# Mutating a helical minibinder against the PhiH1 repressor

The binder covers a surface of the PhiH1 repressor formed by the N-terminal loop, the start of the following helix, and a loop and helix farther along the chain. This surface mixes hydrophobic side chains with serines and basic residues. The 87-residue binder meets it with helices 2 and 3.

Target sequence: MRLSGSWQSVWDDRILEWMRENEGTGTPKEVHDSGLVRVSRTQVGRRMKKLAENGLLTHVGNGAYVITDEGKAYLDEEYDAEEGVYINGSGPTEPSTSADAETNDV

Starting binder: SNLMSDEELRKEGQEVLDKLGEYAEKYGKAKLLEMKADNKEDWSEALDIYAKGGEAEQEYYQSLLLDNLKRMRRMLRKVEEEEKKNQ

This is the structural model for those sequences.
Amino acid sequence: MRLSGSWQSVWDDRILEWMRENEGTGTPKEVHDSGLVRVSRTQVGRRMKKLAENGLLTHVGNGAYVITDEGKAYLDEEYDAEEGVYINGSGPTEPSTSADAETNDV
Amino acid sequence: SNLMSDEELRKEGQEVLDKLGEYAEKYGKAKLLEMKADNKEDWSEALDIYAKGGEAEQEYYQSLLLDNLKRMRRMLRKVEEEEKKNQ
């Protein structure tokens, strides 16, 4: 079961799934035009902005978004979207701010 | 082929949304009010599409609505378990 956040809503998983299948990228227009999420482009844009505010998408300019590693991990049940943490230590840069504490033997 | 009525989906959705508000107030969990507000708006929109749609649209939107119900119910169950531990 995906560990969804209290901030999530009806459309969010379908948007993320579409993005992952679309080479990890998309605009609100493209998501709307896909026909998988049958709500207004404005509402799609609101949800994509909310997903980006919570780290599952990244806004990259010109209205485009990219699914993040966290967004992919969420879909795969490896990221807790409520707590904002990876499950079982999965993730690309888990202790980056603590690198000196870990990496003195590198 | 096993479509639920829009009345049944409305009832189940409203019941869960009401419990989100009840738990938010009872346990002081402001995030549940945010969840209620976000899901109420989107539920209403999805249910309107469901109620007006033909069979193919209803099959698609039923899975979306049921997935969302499962998520909201899981959050309520998580809160219940936490409050049990806190006594």

All structures and changes in binding are predictions, not measurements. Mutations always refer to the binder. Each design is built on the baseline, the best sequence so far, and its mutations are dropped unless it is predicted to bind better.

## Design 1: Y60I and R71Q

In helix 3, binder Y60 hydrogen-bonds to the backbone of target L36, while R71 packs on target S4 and pairs with D13. Grafting Y60I and R71Q onto the baseline loosens its predicted grip. No reliable pose emerges, but losing a hydroxyl and a positive charge plausibly costs both polar links.

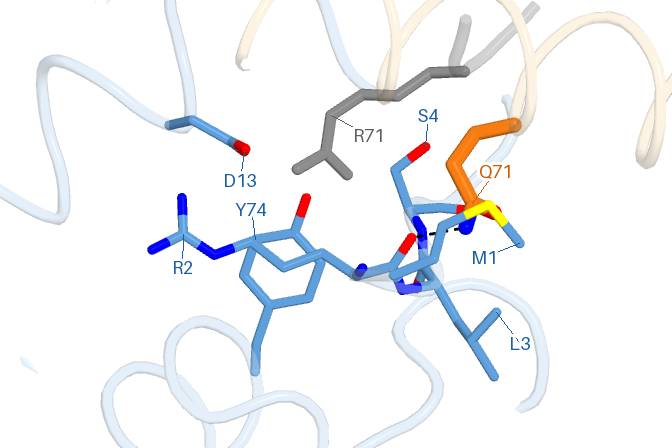
R71Q near target S4 and D13, with the old side chain gray, the new one orange and target residues blue. Throughout, dashed lines are the polar contacts of just the one model drawn; the discussion ignores those that don't recur across predictions.

## Design 2: M35H and D67W

Binder M35 in helix 2 rests on target S6, and D67 in helix 3 forms a salt bridge with target R14. The predicted effect of M35H and D67W on binding is strongly detrimental. The placement is uncertain, although tryptophan cannot replace the charge pair and may crowd the site.

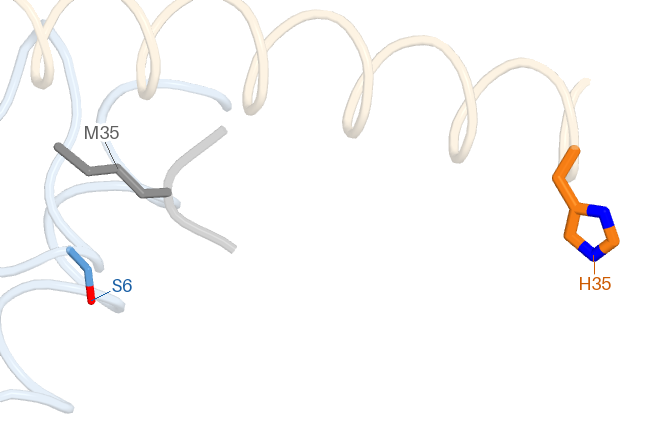
M35H beside target S6, laid onto the earlier design's pose.

## Design 3: K31E and N39F

In helix 2, binder K31 pairs with target E82, and N39 hydrogen-bonds to the backbone of target Q8. The K31E/N39F variant is predicted to bind much worse. Neither new side chain can reproduce the old interaction, but without a dependable model, neither can be singled out.

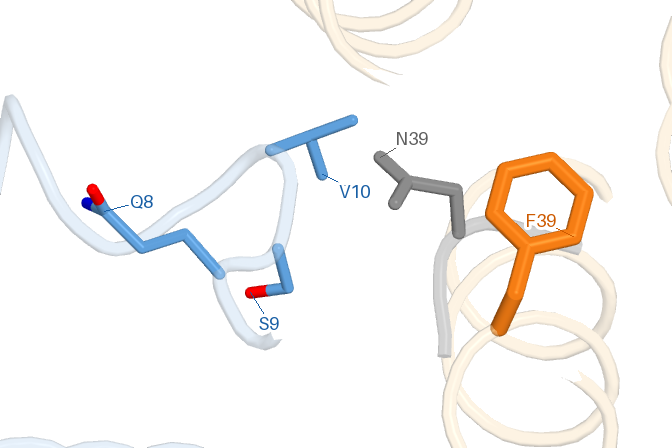
N39F near target Q8, S9 and V10.

## Design 4: N68D and K78E

In helix 3, binder N68 packs on target V10, and K78 grazes target E83. Set against the baseline, N68D/K78E is computed to bind more weakly. Its contacts are unresolved; carboxylates may be unwelcome beside a valine and a glutamate.

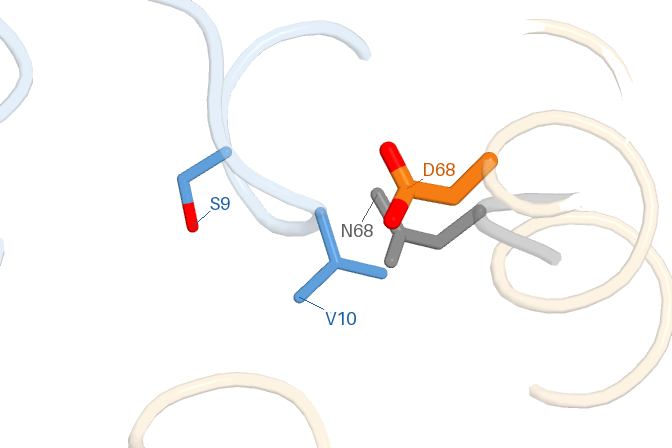
N68D beside target S9 and V10.

## Design 5: Y60W, Y61I and L64F

Along helix 3, binder Y60 bonds to the target L36 backbone, Y61 packs on target W11 and R38, and L64 touches target V10, W11 and R14. With Y60W, Y61I and L64F in place, the binder is expected to hold far more loosely. No clear pose results. Reshaping three neighbors at once probably spoils the fit around target W11.

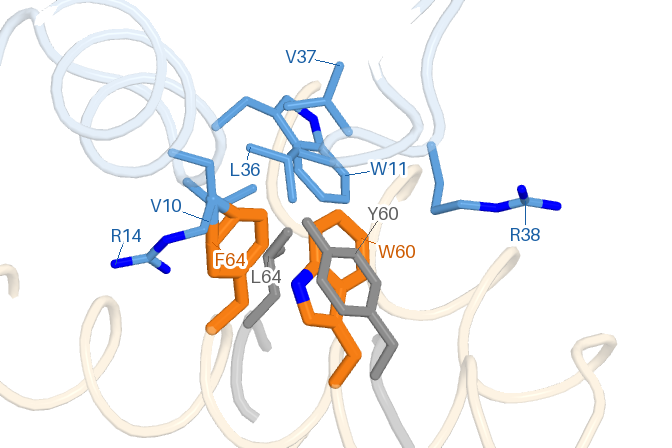
L64F and Y60W near target V10, W11, R14 and L36.

## Design 6: M35F, A46Y and Y61L

Binder M35 touches target S6, while A46 in helix 2 and Y61 both pack on target W11, with Y61 also reaching R38. Introducing M35F, A46Y and Y61L greatly loosens the predicted grip. The arrangement is uncertain, but tyrosine may not fit where alanine sits, and leucine offers no aromatic face.

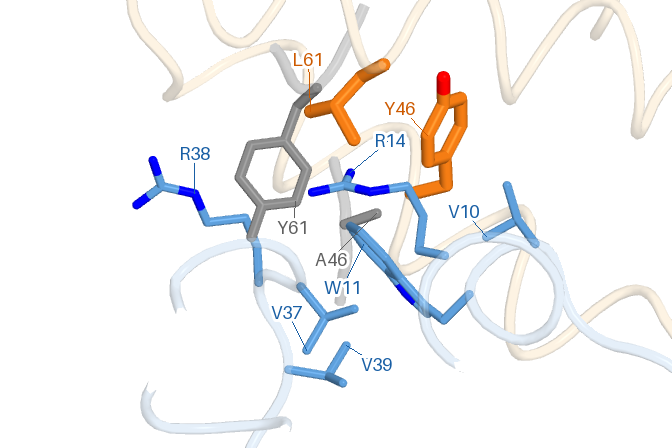
A46Y and Y61L near target V10, W11 and R38.

## Design 7: E57G and R74G

In helix 3, binder E57 forms a salt bridge with target R38, and R74 lies against target M1. The computed effect of E57G and R74G is highly unfavorable, with no settled pose. Glycine removes both side chains and probably destabilizes the helix.

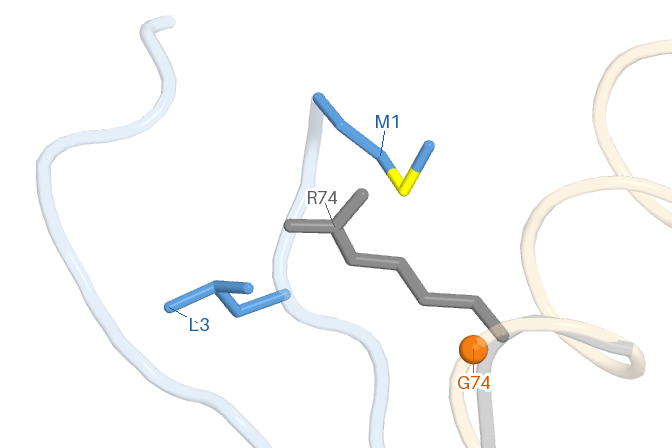
R74G near target M1 and L3.

## Design 8: K31Y and N68L

Binder K31 pairs with target E82, and N68 touches target V10. The K31Y/N68L variant is predicted to bind far worse. Leucine might seem a natural partner for valine, and no trustworthy structure is available to explain the loss.

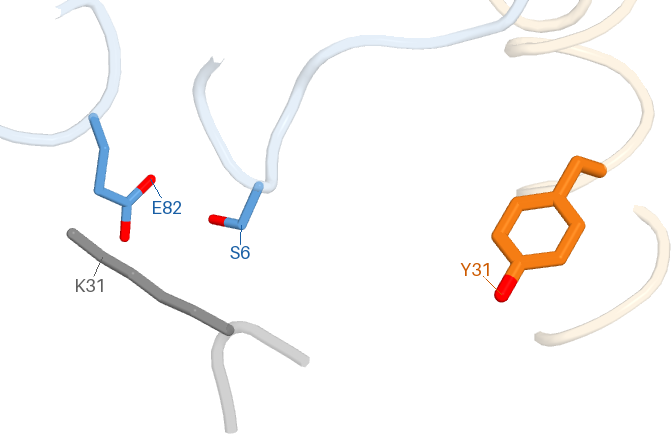
K31Y near target S6 and E82, laid onto the earlier design's pose.

## Design 9: M35R and I49F

In helix 2, binder M35 packs on target S6 and I49 on target R38. Relative to the baseline, M35R/I49F has weaker predicted binding. The docking is ambiguous; added charge or a bulkier ring could disturb either contact.

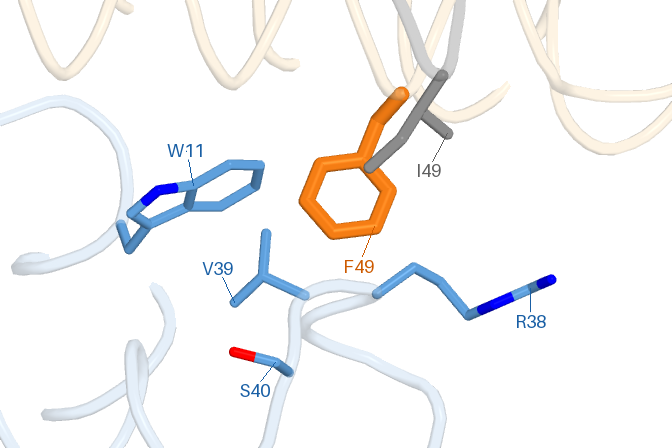
I49F near target W11, R38 and V39, laid onto the earlier design's pose.

## Design 10: E45I and D67I

Binder E45 in helix 2 packs on target V39, and D67 pairs with target R14. Once E45I and D67I are introduced, the binder is expected to hold more loosely. No firm pose is found, but the lost salt bridge and two β-branched residues within helices are plausible causes.

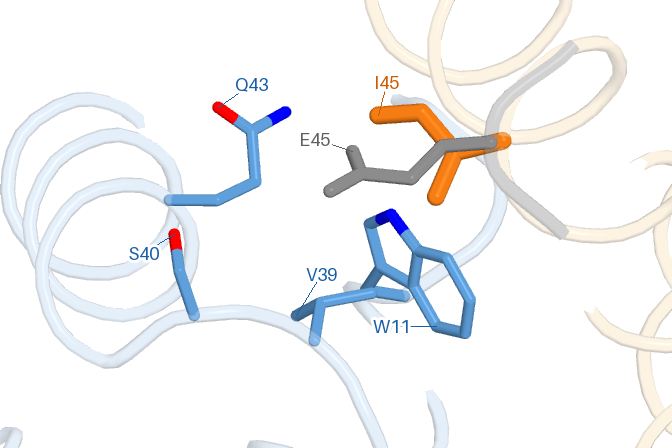
E45I near target W11, V39 and Q43, laid onto the earlier design's pose.

## Design 11: L64P and N68M

Binder L64 contacts target V10, W11 and R14, and N68, one turn along, also touches V10. Grafting on L64P and N68M sharply loosens the modelled grip. The complex is poorly defined, and proline probably distorts helix 3 where it meets the target.

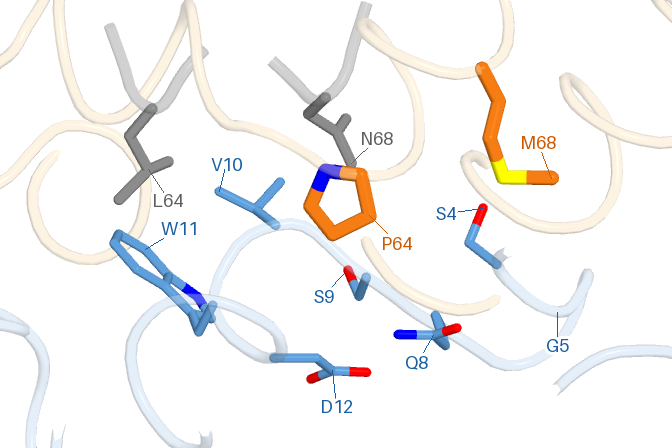
L64P and N68M near target S9, V10 and W11, laid onto the earlier design's pose.

## Design 12: D42N and A46S

In helix 2, binder D42 hydrogen-bonds to target S9 and Q43 and packs on V10 and W11, while A46 also touches W11. The predicted effect of D42N and A46S is severely detrimental, leaving no credible pose. Both mutations are conservative, suggesting that this spot needs the carboxylate, the small nonpolar side chain, or both.

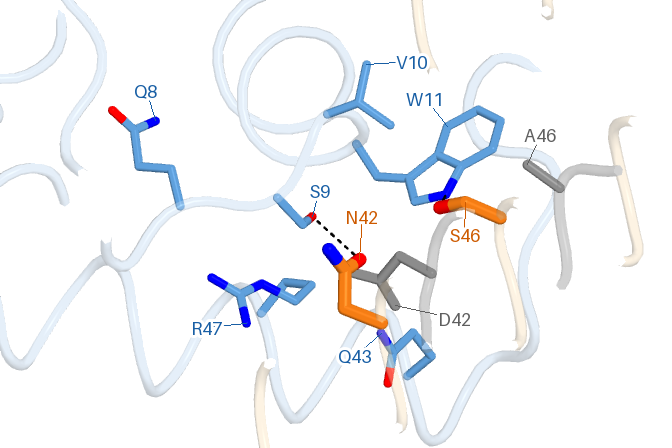
D42N and A46S near target S9, V10, W11 and Q43.

## Design 13: N39F and N68D

Binder N39 bonds to the target Q8 backbone, and N68 packs on target V10. The N39F/N68D variant is computed to bind worse. Its geometry is unclear, but each mutation has now lost in two pairings, hinting that neutral amides suit this target loop.

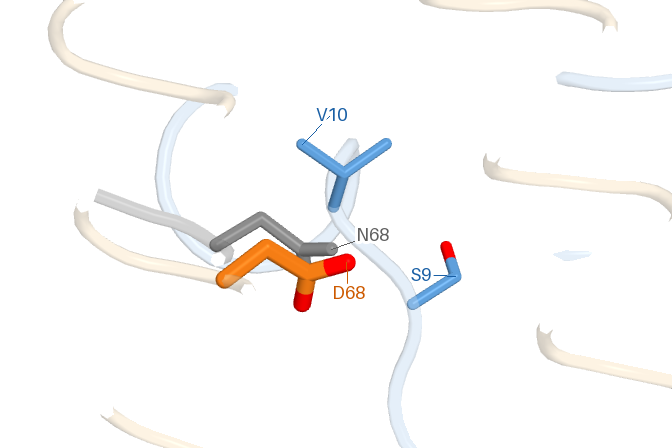
N68D next to target S9 and V10.

## Design 14: K31E and E45G

Binder K31 pairs with target E82, and E45 packs on target V39. Compared with the baseline, K31E/E45G is predicted to bind far more tightly, and both mutations are carried forward.

Binder E31 has no persistent target contact, and G45 only brushes target W11 and R38. New hydrogen bonds join binder D38 to target Q43, the binder D42 backbone to target W11, and binder R74 to the target S4 backbone. Removing the side chain at 45 may let helix 2 settle closer, though neither mutation is tested alone. The K31 salt bridge appears dispensable, which casts suspicion on N39F in design 3.

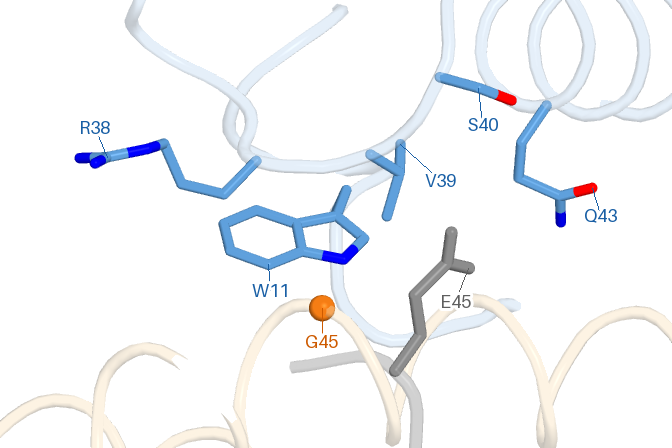
E45G near target W11, R38, V39 and Q43.

## Design 15: E12L and L20Y

Binder E12 and L20 lie in helix 1 and make no lasting target contact. With E12L and L20Y, the binder is expected to hold more tightly, and this becomes the baseline. Neither new residue engages the target, but binder Y61 gains a hydrogen bond to target R14. The benefit is presumably indirect, perhaps through packing between the binder's helices.

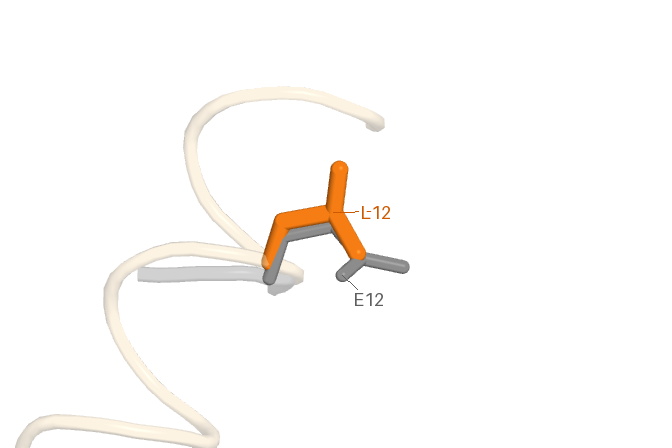
E12L, with no target residue close enough to draw.

## Design 16: M4L and D48E

Neither binder M4, in the N-terminal loop, nor D48, in helix 2, steadily touches the target. Adding M4L and D48E greatly loosens the predicted grip. No convincing pose remains, and the contacts do not explain the loss.

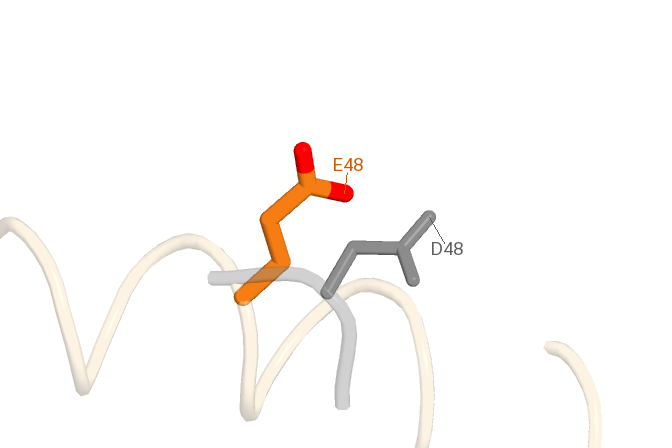
D48E, with no target residue near enough to show.

## Design 17: N68Q and K78E

In the current baseline, binder N68 packs on target S9 and V10, and K78 forms a salt bridge with target E82. The computed effect of N68Q and K78E is strongly unfavorable. The pose is indeterminate, but E78 likely repels target E82, and glutamine may be too long for position 68.

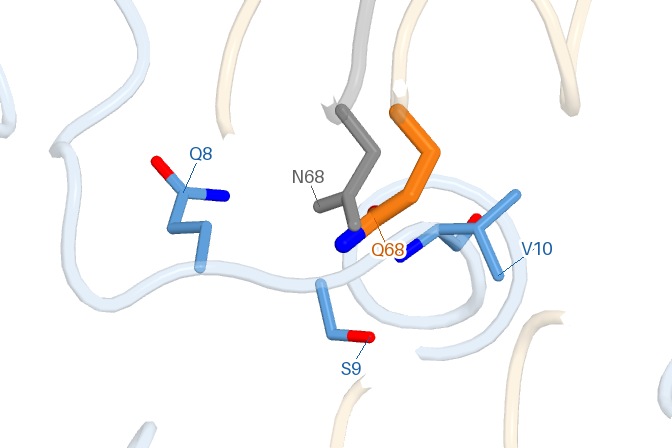
N68Q beside target Q8, S9 and V10.

## Design 18: A30K, S44A and D48E

Binder A30, S44 and D48 sit in helix 2 without stable target contacts. The A30K/S44A/D48E variant is predicted to bind better, and all three mutations are kept. The new residues also stay clear of the target, so contacts offer no explanation, though alanine and glutamate may stabilize the helix. D48E is evidently tolerated here, so it cannot simply be blamed for design 16.

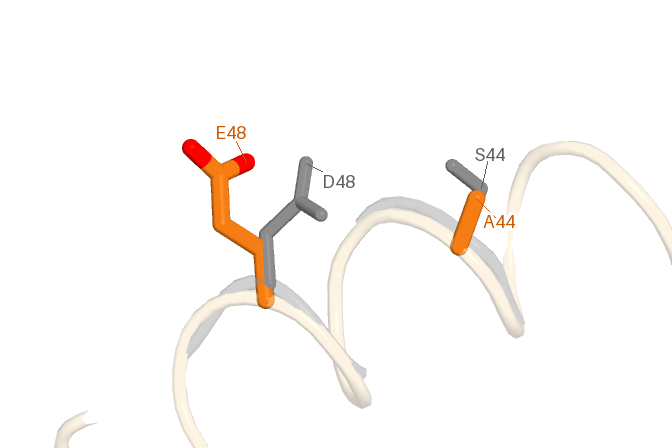
D48E and S44A, with no target residue within drawing range.

## What the target asks of a binder

Design 18 is the best overall, with a confidently modelled interface and much stronger predicted binding than the start. It carries E12L, L20Y, A30K, K31E, S44A, E45G and D48E.

Final binder: SNLMSDEELRKLGQEVLDKYGEYAEKYGKKELLEMKADNKEDWAGALEIYAKGGEAEQEYYQSLLLDNLKRMRRMLRKVEEEEKKNQ

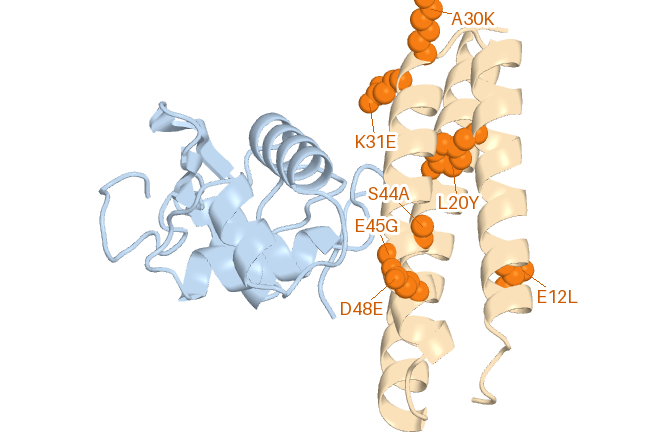
The final complex, with the target pale blue, the binder pale orange and side chains that differ from the start as orange spheres.

The predictions favor a close hydrophobic fit around target V10 and W11, supplied by a small A46, an aromatic Y61, and aliphatic L64 and L65 on the binder. Binder I49 packs on target R38, and the tyrosines at 60 and 61 hydrogen-bond to target R14.

On helix 2, the models favor acidic side chains. Binder D42 bonds to target S9 and Q43, D38 pairs with target R46 and R47, and E41 engages target S40 and R46. Asparagines at binder 39 and 68 flank target S9. Toward the end of helix 3, long side chains fit: binder R71 and R74 bond to target S4, M75 covers target S6 and W7, and K78 pairs with target E82.

Because mutations are always combined, individual preferences remain inferences. The predictions favor keeping these contacts, with glycine at binder 45, and exploring positions away from the interface. They argue against neutralizing binder D42, enlarging A46, replacing N39 or N68, breaking helix 3 with proline or glycine, and placing an acid at 78.